User: Which surface does this 63-residue minibinder cover on the Fido domain of Escherichia coli Fic, a probable protein adenylyltransferase?

Target: RGLPHLRTIHRQLYQDIFDWAGQLREVDIYQGDTPFCHFAYIEKEGNALMQDLEEEGYLVGLEKAKFVERLAHYYCEINVLHPFRVGSGLAQRIFFEQLAIHAGYQLSWQGIEKEAWNQANQSGAMGDLTALQMIFSKVVSE

Starting binder: SLSLEEIKERAQIQLDLAELDPNDIRMPGDSNGKTKEDFKKMFYEGKPKLKKAIERLIDEMFQ

Predicted complex (target, then binder):
């Protein structure tokens, strides 16, 4: 649950590859010229996001259209947080796949065009969730 | 639960996305001189272990 669970996922994924698996980064990282969340704020901002998610019941009980809208929001916020030096994308995809199953949905990543996915996330980081919502509307089922 | 074949297929998709998850992330060199290239090499050498870890997490999801 929350940021500790996201860290546990990262550790389970990367413990045999990086000796810092599951640890929040202590350096700043960038995508192009745009910084991700400053490392000193990751824990505070991450906990606040996870508190907001908890207050929304982990998106349980939402109809598909609303579930997709809220999923895109939280996915984007965690992507901007980008809490690990390497592997944040994979860790958060697993996190939200688990969240979706718990909420009565499934995420299917098959057939996603990689450049479109990257651009949707970049647009979301700039404040426009339209592309990310459209992708999730096709990825979410049930 | 998922079949073993479906678990492996889903894990491969996640691994492929992970390879392209922001591949232009700039990291400053650490205090020990490691570079973005060193971390990429560690990731590529670790891919078989990473796929197995993904498979375990996917299997657990659908229990």
């Amino acid at each position: 649950r929350g940021l500790p669970h996201l860290r546990t996922i990262h550790r389970q994924l990367y413990q045999d590859i990086f000796d810092w698996a599951g640890q929040l980064r202590e350096v700043d990282i960038y995508q192009g010229d745009t910084p991700f969340c400053h490392f000193a704020y990751i824990e505070k901002e991450g906990n606040a996001l996870m508190q907001d998610l908890e207050e929304e019941g982990y998106l349980v009980g939402l109809e598909k259209a609303k579930f997709v809208e809220r999923l895109a929001h939280y996915y984007c916020e965690i992507n901007v947080l980008h809490p690990f030096r390497v592997g944040s994308g994979l860790a958060q995809r697993i996190f939200f796949e688990q969240l979706a199953i718990h909420a009565g949905y499934q995420l299917s990543w098959q057939g996603i065009e990689k450049e479109a996915w990257n651009q949707a996330n970049q647009s979301g980081a700039m404040g426009d969730l339209t592309a990310l919502q459209m992708i999730f509307s096709k990825v979410v089922s049930e | 639960s998922l079949s073993l074949e479906e678990i492996k297929e889903r894990a491969q998709i996640q691994l492929d996305l992970a390879e392209l998850d922001p591949n232009d992330i700039r990291m400053p060199g650490d205090s020990n001189g490691k570079t973005k290239e060193d971390f990429k090499k560690m990731f590529y050498e670790g891919k078989p272990k990473l796929k197995k870890a993904i498979e375990r997490l996917i299997d657990e999801m659908f229990q």

Reply: It covers a largely hydrophobic helical face and the adjoining loops. The binder's first helix meets target L90, R93 and W109, and its connecting loop reaches target G32 and R85. Its second helix runs from target F18 and W20 past L13 to I101. All structures and binding effects here are computed predictions, not experimental findings.

User: Does binding get worse or better with L20F and D30K together?

Reply: Better, the predictions say, so this mutant becomes the parent for further swaps. Binder L20, in the first helix, has no steady partner, whereas F20 rests against target V86. In the binder's loop, D30 grazes target R85, while K30 holds no lasting contact. The larger ring may bury more hydrophobic surface, but neither swap can be credited alone.

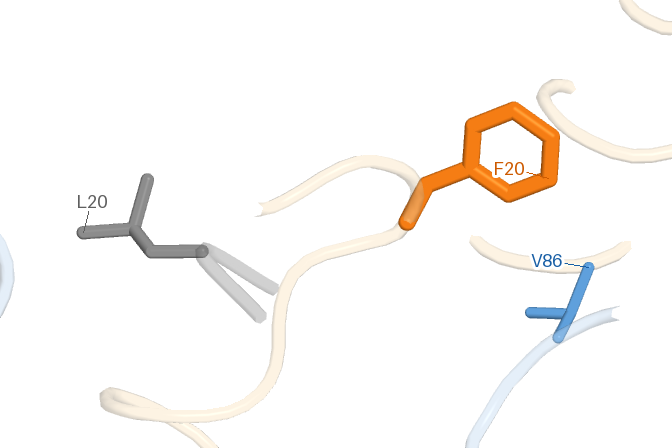
L20F beside target V86, with the old binder laid onto the new pose, the old side chain gray, the new one orange and the target residue blue. Throughout, dashed lines are the polar contacts of just the one model drawn; the text follows the consensus of the predictions, so the two can differ.

User: Would D24N make the binder worse or better?

Reply: Neither, by prediction, so the parent stays. Binder D24, in the first helix, brushes target Y30 and G32. N24 forms a backbone-to-backbone hydrogen bond with G32, but binder R26 loses its bond to that glycine, perhaps an even trade.

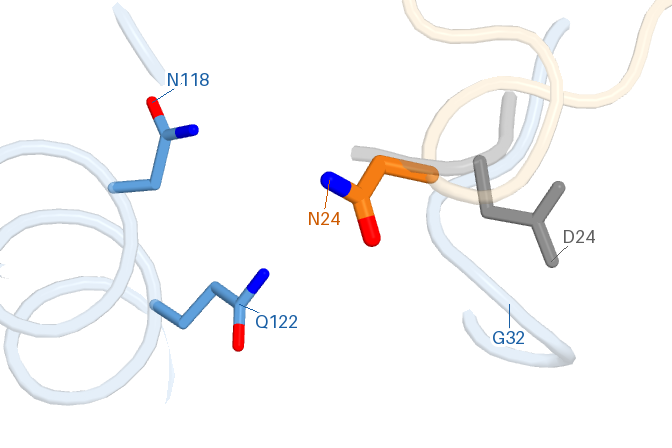
D24N with target G32, N118 and Q122.

User: Should I prioritize F39W when choosing binders to make?

Reply: There is no particular reason to; predicted binding is about the same, and the parent stays. In the second helix, both rings lie against target F18 and W20. Tryptophan gives up target R85, while binder N23 gains hydrogen bonds to the target backbone at Y30 and Q31. This aromatic patch seems to accept either ring.

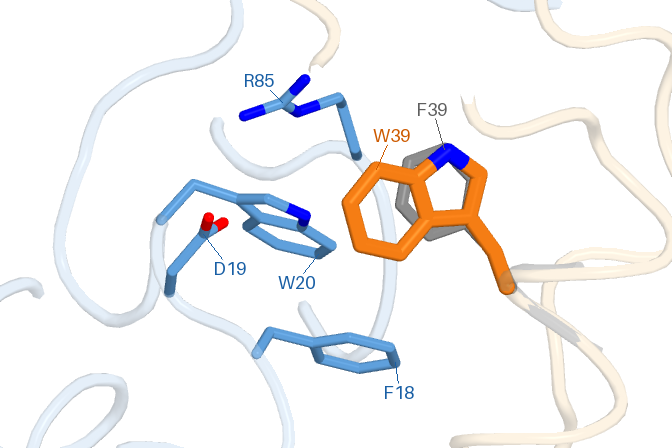
F39W with target F18, D19, W20 and R85.

User: Should L50I be avoided?

Reply: Not necessarily; it is modelled as neutral, though it is not kept. Binder L50, in the second helix, nestles against target L13, Y14 and L90. Isoleucine, branching nearer the backbone, meets target Y14 and I17, apparently exchanging one hydrophobic fit for a comparable one.

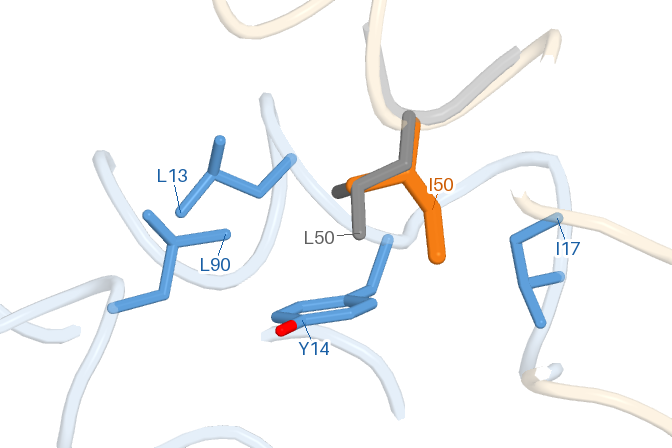
L50I with target L13, Y14, I17 and L90.

User: Does binding get worse or better with N32Q?

Reply: Most likely neither, as computed, and the parent stands. Binder N32, in the loop, skims target R85, and the longer glutamine only skims target D19. Binder N23 picks up contacts with target Q31, F36 and H82, without evident benefit.

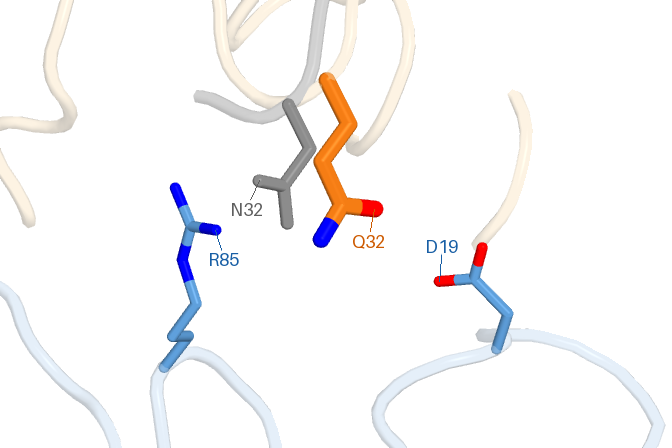
N32Q with target D19 and R85.

User: Hypothetically, would K36L weaken binding or strengthen it?

Reply: It is predicted to strengthen it slightly, and this mutant becomes the parent. Binder K36, in the second helix, has no stable contact, while leucine just reaches target V86. A nonpolar side chain may suit that valine better. Target I29 also changes partners, from binder I25 to M27.

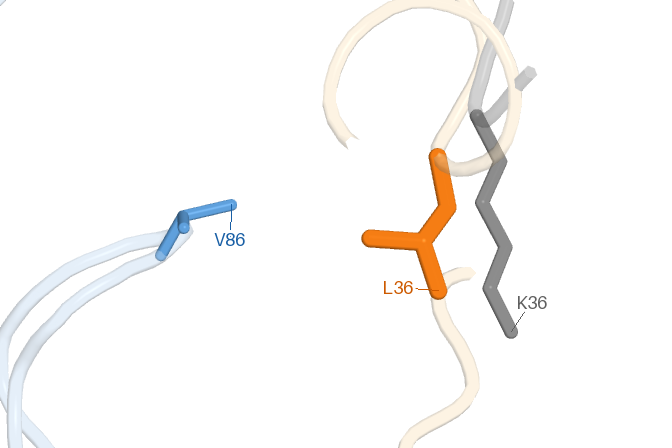
K36L with target V86.

User: Should I prioritize the mutant with Q14E and D24Q?

Reply: Not especially; expected binding hardly moves, so neither swap is kept. Binder Q14, in the first helix, hydrogen-bonds to target R93 and E97. Glutamate makes a salt bridge with R93 but puts its negative charge near E97, so attraction and repulsion may cancel. Binder Q24 replaces a backbone bond to target G32 with glancing contacts.

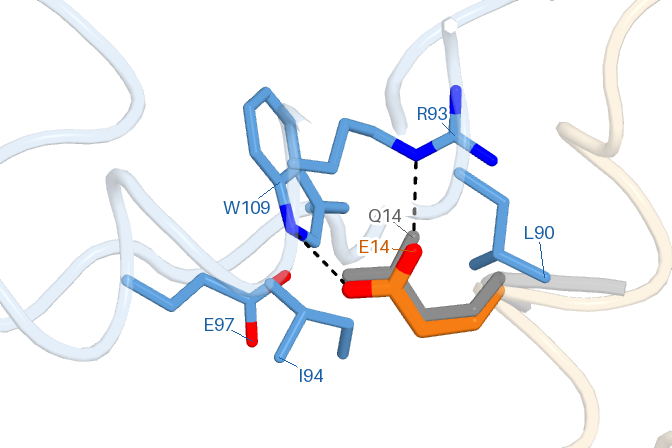
Q14E with target L90, R93, I94, E97 and W109.

User: Should I avoid combining I13L and Q14M?

Reply: Not necessarily; the pair is predicted to be neutral, leaving the parent in place. Binder position 13, in the first helix, keeps target Q110 but loses W109. Binder M14 gives up glutamine's hydrogen bonds and lies against target L90, R93, I94 and W109. Added nonpolar contact may compensate for those bonds.

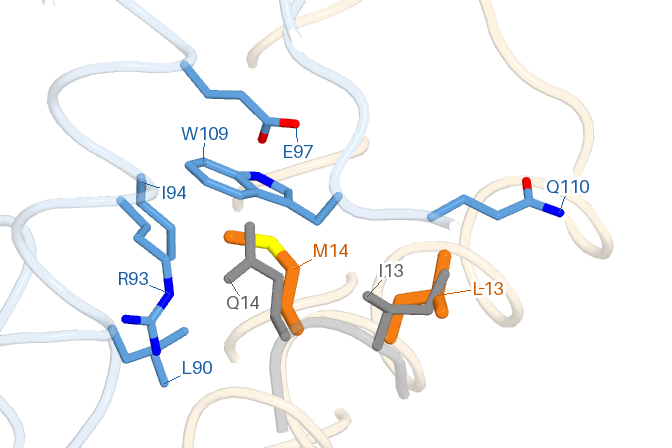
Q14M and I13L with target L90, R93, I94, E97, W109 and Q110.

User: Does binding get worse or better with F39L plus I54E?

Reply: Far worse, by prediction, and the parent stays. In the parent's second helix, F39 sits among target F18, W20, R85 and V86, and I54 touches target L90. The mutant cannot be placed reliably, so its contacts are unknown. Losing the ring, putting a charge beside a leucine, or both could be responsible.

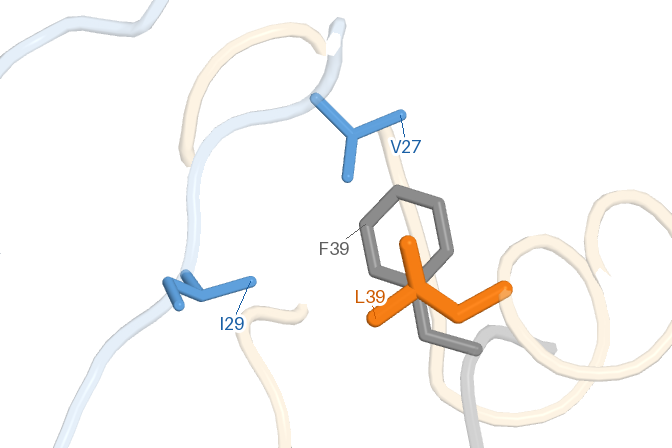
F39L with target V27 and I29, the old binder laid onto the new pose.

User: Would D24N help or hurt on the current parent?

Reply: Neither, as modelled, so it is again left out. This time binder D24 already shares a backbone hydrogen bond with target G32, and asparagine preserves it. Such a bond needs no particular side-chain charge, which may explain the indifference.

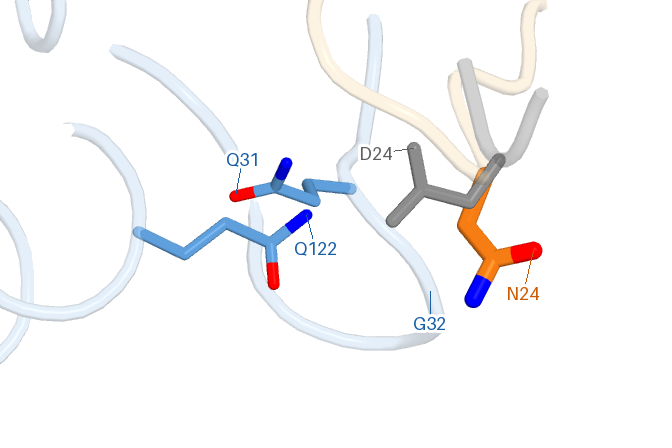
D24N with target Q31, G32 and Q122.

User: Does P22I deserve priority?

Reply: Yes; predicted binding rises, and this mutant becomes the parent. Binder P22, in the first helix, has no consistent partner, whereas isoleucine settles against target V86. Binder F20 also gains target E115 and N118, and binder D24 shifts its hydrogen bond from target G32 to Q31. The hydrophobic contact may help, as may removing a proline, which tends to distort helices.

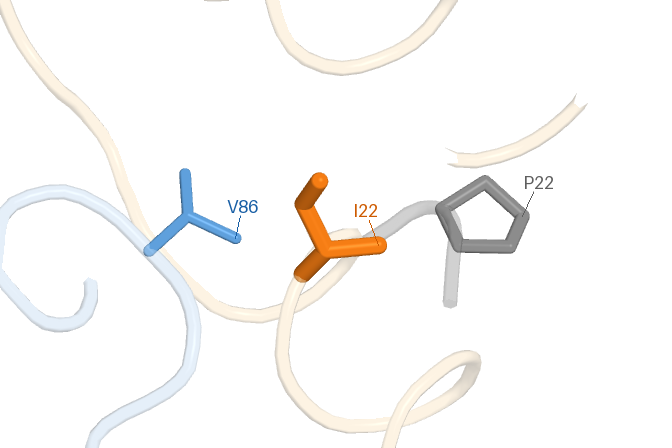
P22I with target V86, the old binder laid onto the new pose.

User: Should M27K be avoided?

Reply: Yes, computed binding drops, so the parent keeps methionine. Binder M27, in the loop, covers target V27 and I29. Lysine instead meets target G32 and forms a salt bridge with D33, while binder R26 loses its hold on target Y30, backbone bond included. The charge pair seemingly cannot repay those losses.

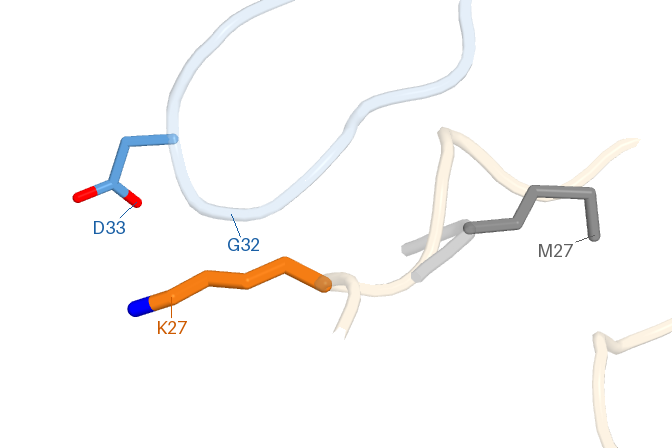
M27K with target G32 and D33, the old binder laid onto the new pose.

User: Is binding worse or better with S31L?

Reply: Most likely neither, on these predictions, and the parent stays. Binder S31, in the loop, touches target V27 and hydrogen-bonds to R85. Leucine leans on both without that bond, perhaps making up for it with extra surface.

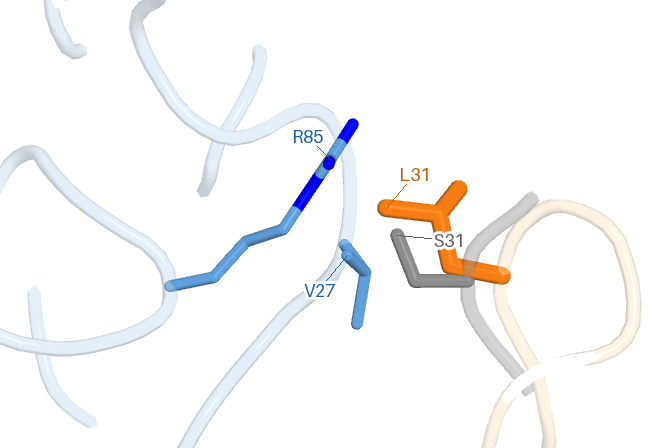
S31L with target V27 and R85.

User: Would I54A make the binder worse or better?

Reply: Neither is expected, and the parent is unchanged. Alanine loses isoleucine's contact with target L90 and only grazes target L13, while binder L57 gains target I94. Bulk here seems dispensable, so the predicted loss with F39L plus I54E more plausibly reflects the charge, the missing ring or both.

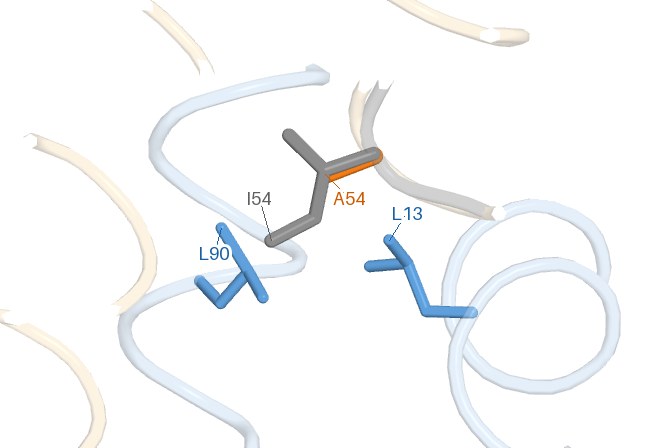
I54A with target L13 and L90.

User: Should I prioritize S31P?

Reply: No particular reason; modelled binding stays level, and the swap is not kept. Proline retains target V27 but loses serine's hydrogen bond to target R85. Binder N32 gains one to that arginine, possibly filling the gap.

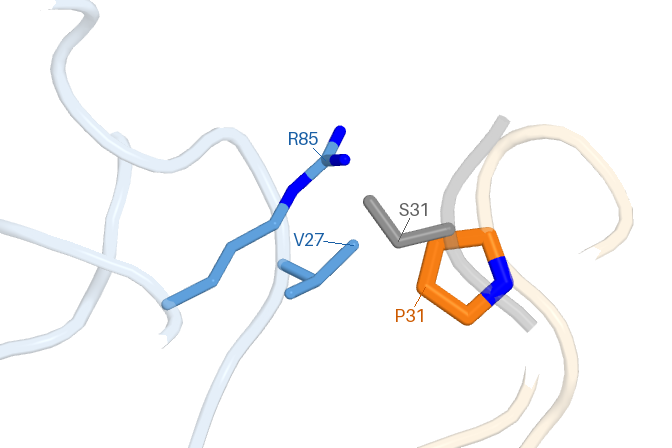
S31P with target V27 and R85.

User: Which design ranks best overall?

Reply: The one carrying L20F, P22I, D30K and K36L. It is predicted to bind far better than the start, with a confidently modelled interface.

Final binder: SLSLEEIKERAQIQLDLAEFDINDIRMPGKSNGKTLEDFKKMFYEGKPKLKKAIERLIDEMFQ

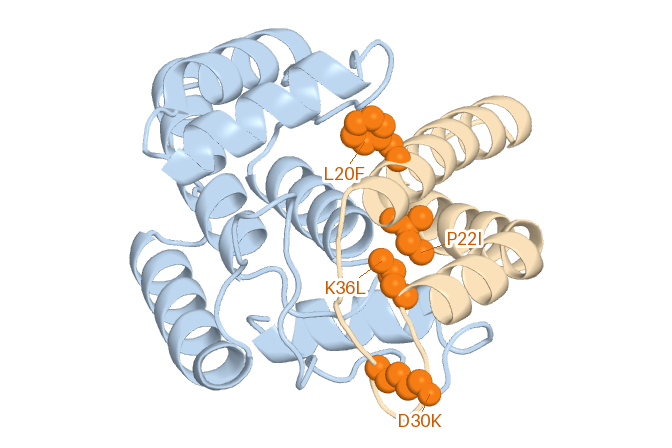
The whole final complex, with the target pale blue, the binder pale orange and side chains that differ from the start as orange spheres.

User: What does this target want from a binder?

Reply: The predictions favor broad hydrophobic coverage with a few polar links. In the second helix, that means an aromatic residue at 39 against target F18 and W20, and leucine or isoleucine at 50 against target Y14. Binder L57, M61 and F62 extend the coverage toward target I101, though no swap tests them.

In the first helix, the predictions favor isoleucine over proline at 22, beside target V86, where leucine at second-helix position 36 adds a little. Binder F20 ends up against target K114, E115 and N118, but its benefit is seen only together with D30K. Binder Q14 links target R93 and E97, with glutamate and methionine tolerated in the pairs tried. The loop does better with nonpolar M27 over target V27 and I29, while binder positions 24, 31 and 32 accept some variety.

The swaps to avoid are lysine at binder position 27, despite its salt bridge, and removing the ring at 39 while putting a negative charge at 54.